# A minibinder against bacterial shikimate kinase

The site on bacterial shikimate kinase posed a problem of mixed chemistry. Aromatic and aliphatic surfaces lay among acidic and basic side chains, so a partner had to cover nonpolar patches while accommodating the charges around them. The partner here was a minibinder of 75 residues and three helices. All structures and judgments of binding come from prediction, and none was tested by experiment.

Target sequence: MADKSRIESEWKNIILTGYRAVGKTSVGKVLARQLRMDFIDTDQEIVRREGREIKDIVAREGWGYFREREGELLVELAAGEGMVIATGGGAITHENWPRLMASGLVVWLTADEETICRRLTADTNTADQRPSLTNNTVFQEVSEVLAARRPLYQQGSHIRVDTAQSDIQSIVDEIISSLP

Starting binder sequence: HPSSYMTDGEFDQLIELMSELDGFREVMKQNPGSEAARAIRPVFSSKSLDDLMEEGEKQFQEYLKQKEAEEKAQQ

This is the structural model for those sequences.
Amino acid sequence: MADKSRIESEWKNIILTGYRAVGKTSVGKVLARQLRMDFIDTDQEIVRREGREIKDIVAREGWGYFREREGELLVELAAGEGMVIATGGGAITHENWPRLMASGLVVWLTADEETICRRLTADTNTADQRPSLTNNTVFQEVSEVLAARRPLYQQGSHIRVDTAQSDIQSIVDEIISSLP
Amino acid sequence: HPSSYMTDGEFDQLIELMSELDGFREVMKQNPGSEAARAIRPVFSSKSLDDLMEEGEKQFQEYLKQKEAEEKAQQ
Repeated sequence: MADKSRIESEWKNIILTGYRAVGKTSVGKVLARQLRMDFIDTDQEIVRREGREIKDIVAREGWGYFREREGELLVELAAGEGMVIATGGGAITHENWPRLMASGLVVWLTADEETICRRLTADTNTADQRPSLTNNTVFQEVSEVLAARRPLYQQGSHIRVDTAQSDIQSIVDEIISSLP
Repeated sequence: HPSSYMTDGEFDQLIELMSELDGFREVMKQNPGSEAARAIRPVFSSKSLDDLMEEGEKQFQEYLKQKEAEEKAQQ
């Protein structure tokens, strides 16, 4: 029997949710290193298990197959401990999300739409090279997706941490300060 | 064609967007009376989730064509 299970059972894992451009992977890696915990990105873990990139999984098998693999992984992670878990885009809508939520502290990383768009288009400090955003509608869709997911993120997380005006270490410090 | 160019980073975000839209479609289909479905429905008033997925699929297929052309150029 685990004598310290009360502390660990209040949070066994740390789960990062939010849109990809808010820094889940970068924050998650630093956080895991500082807490001496394992780091898992659910999309990367699915890629590793399938031996195929997500684009190939979806192109050949469809979103339903990917969703099933994601659901299986979420159940497995919910039963584990000692992990910082960066979750993929559709994970919060999964029926097993409450299991993962019960396994640890769920941190919703947020940023305003302008910051998200800037991060999606930034690759270096080359200001004169424009990405071809005017011909790609993905960034217009971000605001609609974020608005629709707001109630789900609020229901599916314990705390919210804004990333727009903070460096990674400050975000990590805030998360750590929120642990019991 | 430059109008169809997409960086690997932009494609990763497209995949996440499409995964999220698919998740919303699942919620709307399986739990149409839920609080989540009621919150989602008004947001997509001018474009349906199916229309957004179709737009994403077009960009998804164009990226695959782009990568195929790049792989041929490396041979």

In the starting model, binder helix 1 ran past target R20, W63 and R149. Helix 2 lay against the target helix bearing E144, A148 and L152, and helix 3 reached target K55 and E141. Each design was made from the best design so far and compared with it.

## Packing along the binder helices

The first substitution, A36G, was computed to be strongly unfavorable. Binder A36 had rested against target L152, whereas the glycine design had no reliable bound arrangement. Glycine removes a methyl group and tends to destabilize helices, and either effect may have mattered.

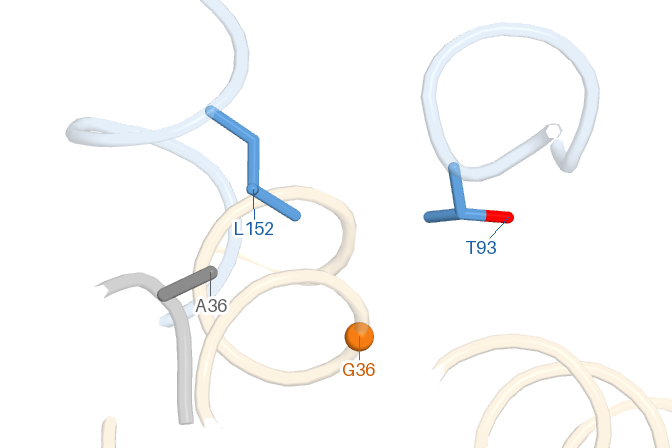
A36G laid onto the earlier pose near target T93 and L152, with the old side chain gray, the new one orange and target residues blue. Each close-up shows one of several predicted models, with close polar atoms joined by dashes; some don't hold up in repeat predictions, and the text doesn't count them.

The design with E16Y and F60Y was far inferior by the score. Binder E16 had hydrogen-bonded to the backbone of target R20, and F60 had packed against target K55, V58 and A59. No dependable pose remained to show whether either tyrosine was tolerated.

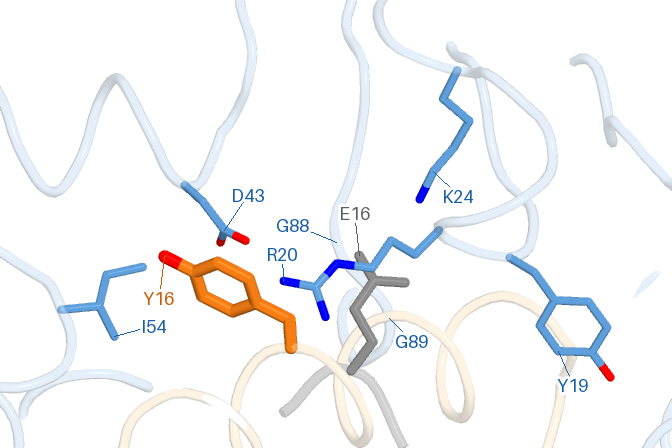
E16Y with target Y19, R20, K24, D43 and I54.

Combining F24Y with V43T was computed to be highly unfavorable, and the binder could not be placed with confidence. Binder F24 had sat among target T93, V145, A148, R149 and L152, with V43 against target E144, A147 and A148. Both substitutions added hydroxyls to largely nonpolar contacts, a plausible cost that could not be assigned to either alone.

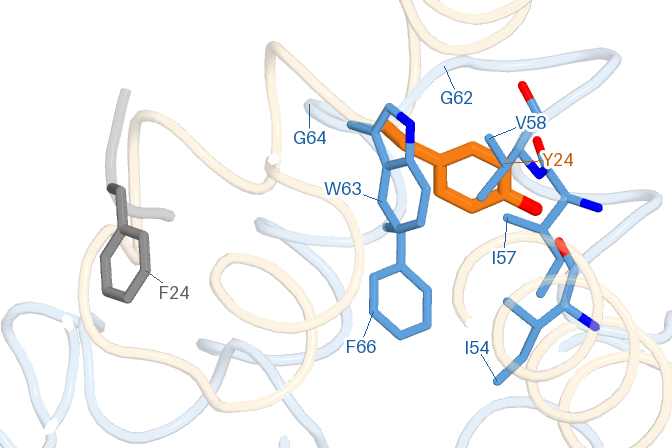
F24Y laid onto the earlier pose, with target I54, V58, W63 and F66.

M6E together with L17V was inferior by the score. Binder position 6 lost a marginal contact with target N136, and position 17 kept target V138 but exchanged V145 for F139. The binder shifted, gaining some packing elsewhere but losing the salt bridge from its E20 to target R149 and a hydrogen bond from its S19 to target R67. The starting design remained the best so far.

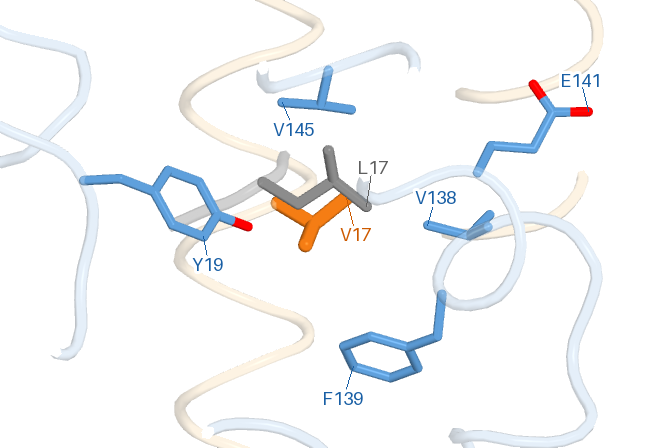
L17V with target V138, F139, E141 and V145.

## Around target E141 and E144

L52K was computed to be favorable. The binder's leucine had presented only hydrocarbon to target E141. Lysine kept that packing and added salt bridges to target E141 and E144, so charge complementarity probably explained the gain. Although binder I15 lost contact with target I54, this became the best design so far.

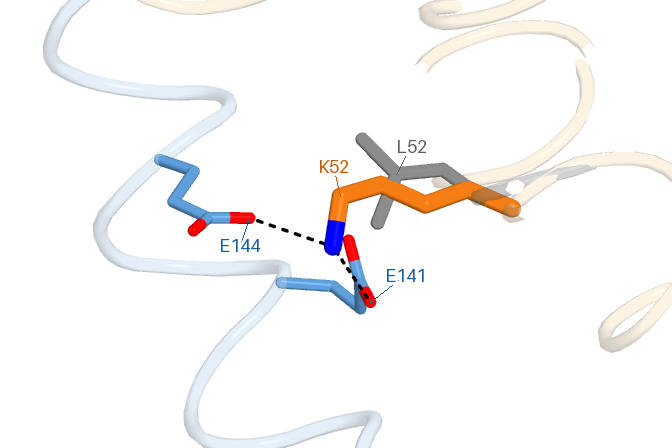
L52K with target E141 and E144.

By the score, M6Q was far inferior. Neither methionine nor glutamine at this binder loop position touched the target consistently. The pose moved, but the contacts did not explain the loss.

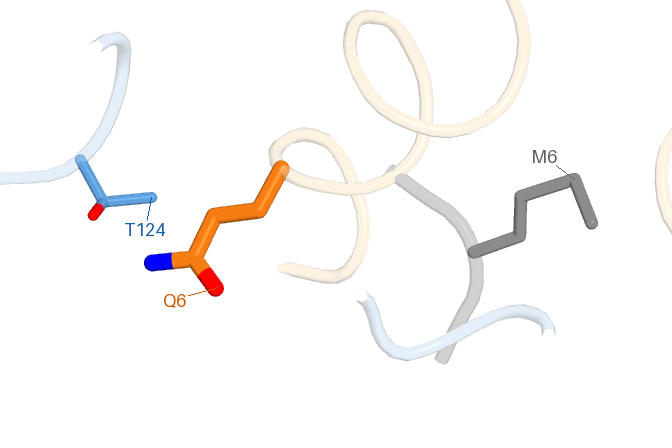
M6Q near target T124, with the old binder laid onto the new pose.

L17I also proved strongly unfavorable in the calculation. Binder L17 had by then packed against target E141, V142 and V145, and its isomer gave no trustworthy pose. Isoleucine, like the valine tried earlier, branches at the β-carbon, which may have suited this helical position less well than the shape of leucine.

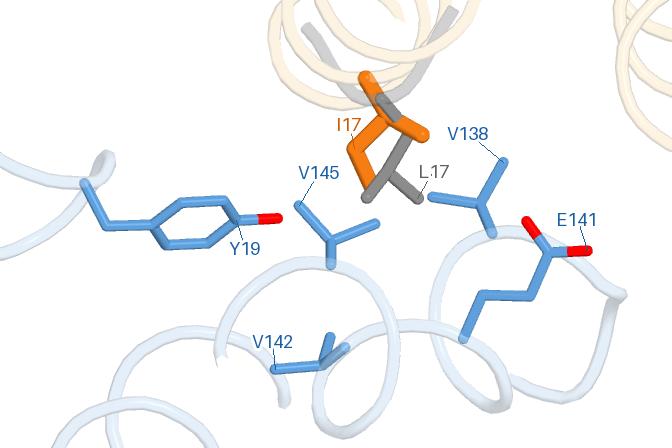
L17I with target V138, E141, V142 and V145.

## The middle of helix 1 and the loop after helix 2

The design carrying S19R and E20D was superior by the score. Binder S19 had touched target W63 and hydrogen-bonded to target R67 and G89. Arginine reached target D43 and E70, forming salt bridges while packing against target W63 and F66. At binder position 20, the shorter aspartate gave up hydrogen bonds to target G90 and Y153, but kept the salt bridge to target R149 and added one to target R20.

The pose shifted, and binder D22 lost its salt bridge to target R67. The new charge pairs plausibly outweighed the losses, though the two contributions were not separated. Both substitutions were carried forward.

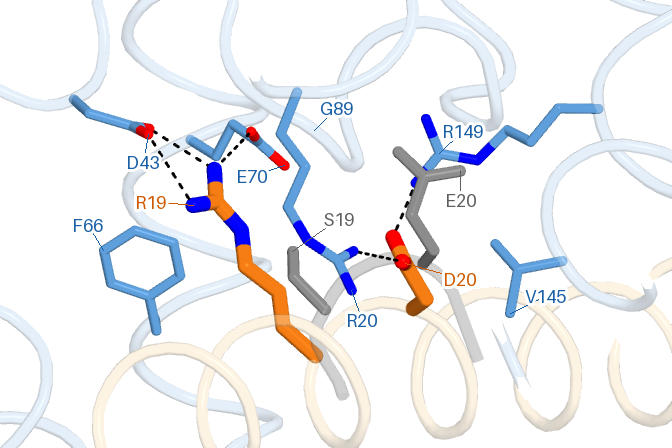
S19R and E20D with target R20, D43, F66, E70 and R149.

For F44Y, the computed effect was strongly unfavorable. Binder F44, in the loop after helix 2, had lain against target E144, V145 and A148, and tyrosine left the binding mode uncertain. The added hydroxyl may have lacked room or a hydrogen-bonding partner.

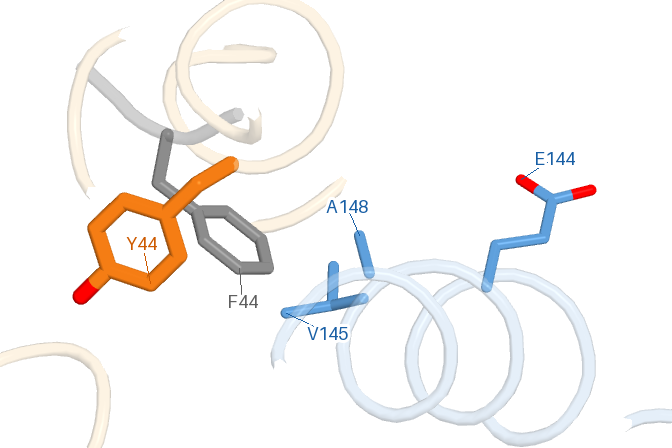
F44Y with target E144, V145 and A148.

R19A paired with V43I was far inferior by the score and yielded no convincing pose. Alanine could not reproduce binder R19's salt bridges to target D43 and E70, while isoleucine added bulk beside target A147 and A148. Either change could have contributed.

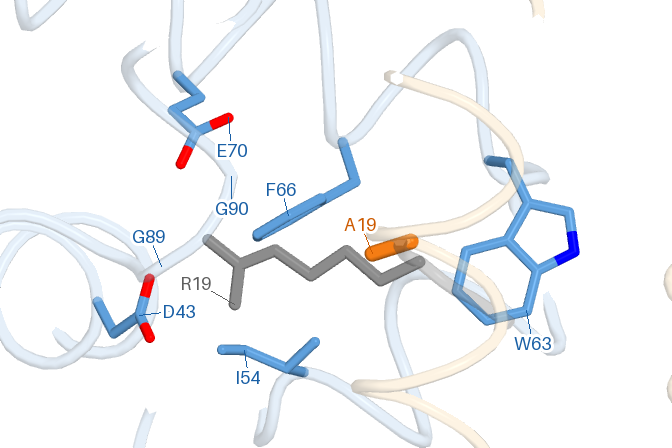
R19A with target D43, W63, F66 and E70.

## The start of helix 1 and the contacts of helix 3

E10Q with I15V was computed to be favorable. Binder E10 had only grazed target T124, whereas the neutral glutamine packed against target R130. Valine at binder position 15 preserved the contacts with target K55 and W63. Elsewhere, binder F60 gained target W63 and binder Q13 lost target T124. These small rearrangements did not single out a cause, and the pair was retained in the new best design so far.

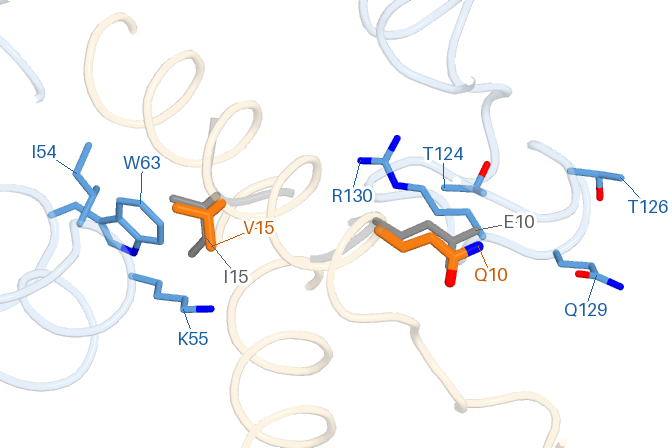
E10Q and I15V with target K55, W63, T124 and R130.

The combination of Q30K and K52Y was inferior by the score. Binder position 30 went from no consistent contact to brushing target E95. Binder K52, which had packed against target T134 and formed a salt bridge with E144, gave way to a tyrosine that only hydrogen-bonded to that glutamate. Binder A39, F44 and M53 also lost packing.

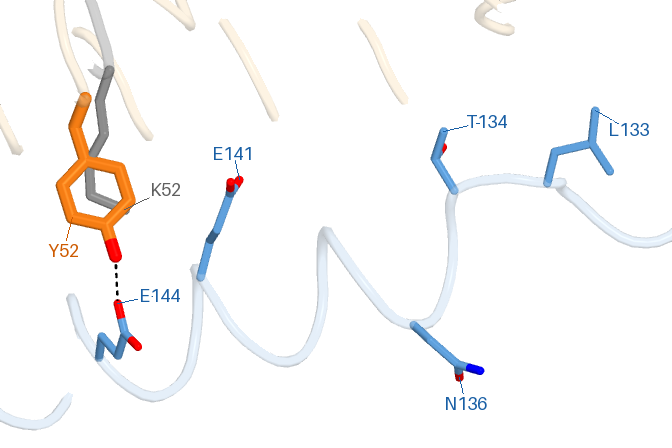
K52Y with target T134, E141 and E144.

Q13H and E16G together were computed to be about neutral. Binder position 13 traded a hydrogen bond to the backbone of target L120 for one to target R20, and packed against target V138. Glycine at binder position 16 lost most of the contact with target R20 but removed a negative charge near target D43. Gains and losses may have cancelled, and the pair was not kept.

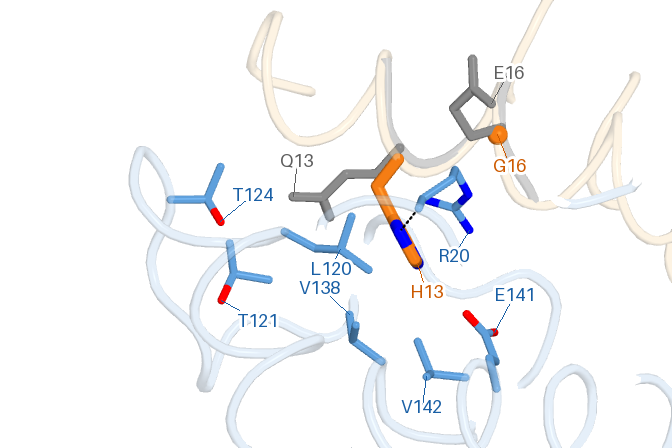
Q13H and E16G with target R20, L120 and V138.

With V43I and K52Y, the design was far inferior by the score. Binder I43 touched the same target residues as valine had, E144, A147 and A148. Binder Y52 lay against target L133 and T134, without the salt bridge to E144. Binder D22, A39 and F44 lost packing, while F24 and L64 gained some.

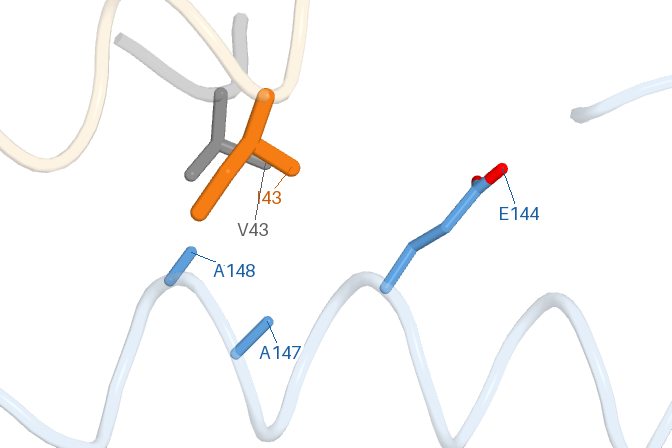
V43I with target E144, A147 and A148.

## The target surface from L133 to A148

L21F and E57N were jointly computed to be unfavorable. Binder L21 had scarcely reached target L133, whereas phenylalanine packed against target V142 and V145. Binder position 57 kept its hydrogen bond to target W63. Binder F44 moved from target A148 to V145, and binder F24 and F60 lost target T93 and W63, respectively. The new ring may have disturbed established packing, although its effect was not isolated.

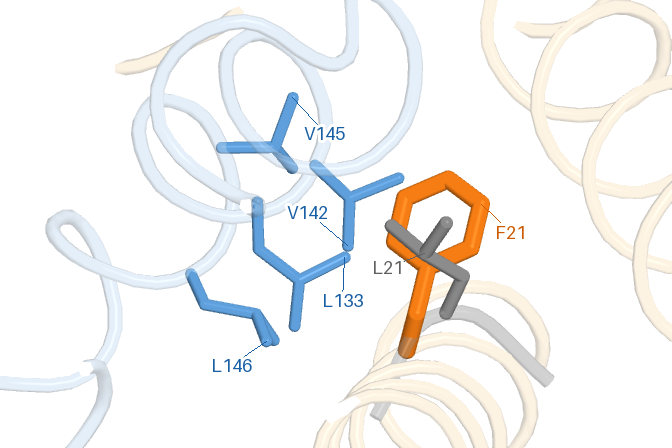
L21F with target L133, V142, V145 and L146.

K52Y alone was far inferior by the score. The binder's tyrosine hydrogen-bonded to target N136 and E144, but the salt bridge was gone. As in both earlier designs containing it, binder A39 lost target L152 and binder F44 lost target E144. This substitution was therefore sufficient to impair the predicted interface. Since lysine had also surpassed leucine, the position appeared to favor a flexible, positively charged side chain.

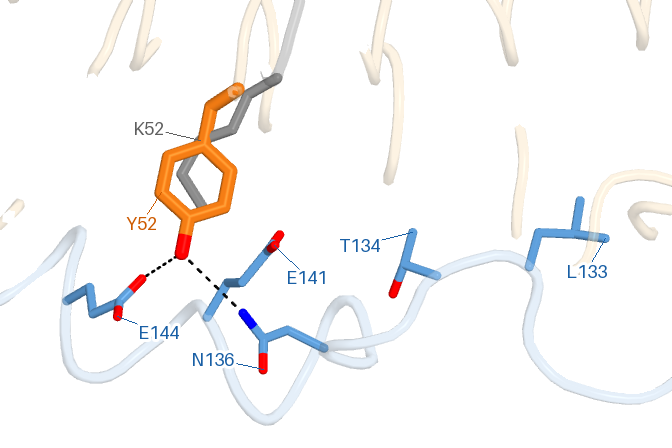
K52Y with target T134, N136, E141 and E144.

## The assembled interface

The best design overall carried E10Q, I15V, S19R, E20D and L52K. It was far superior to the starting design by the score, and its interface was predicted with confidence.

Final binder sequence: HPSSYMTDGQFDQLVELMRDLDGFREVMKQNPGSEAARAIRPVFSSKSLDDKMEEGEKQFQEYLKQKEAEEKAQQ

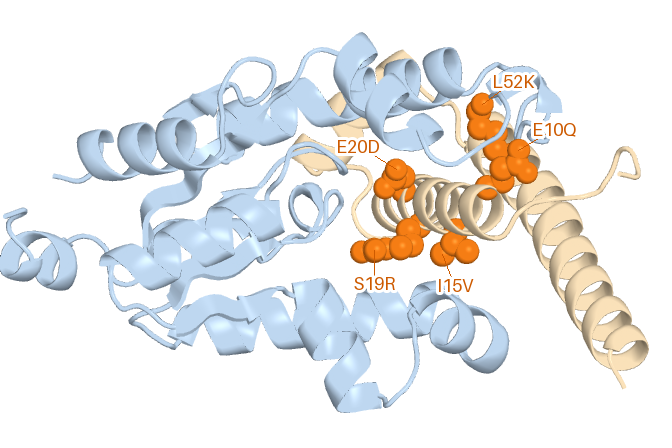
The final complex, with the target pale blue, the binder pale orange and side chains that differ from the start shown as orange spheres.

The predictions favored charges placed opposite the target's own. The clearest case was lysine at binder position 52, beside target E144. Arginine at position 19, reaching target D43 and E70, and aspartate at position 20, facing target R149, were favored as a pair.

Around these charges, the models favored closely fitting nonpolar side chains: leucine at binder position 17, alanine at 36 against target L152, and phenylalanine at 44 against target A148. Binder F24 and V43 packed on the same target helix, and binder V15, M18, M53 and F60 gathered around target W63, although none of these was tested individually.

The substitutions to avoid, by prediction, were glycine at binder position 36, β-branching at 17, tyrosine at 44 or 52, and the unexplained glutamine at 6. Added hydroxyls at 24, 43 and 60 and extra bulk at 21 and 43 were suspect only from paired substitutions. Overall, the modelled target favored complementary charges that left the surrounding packing largely intact.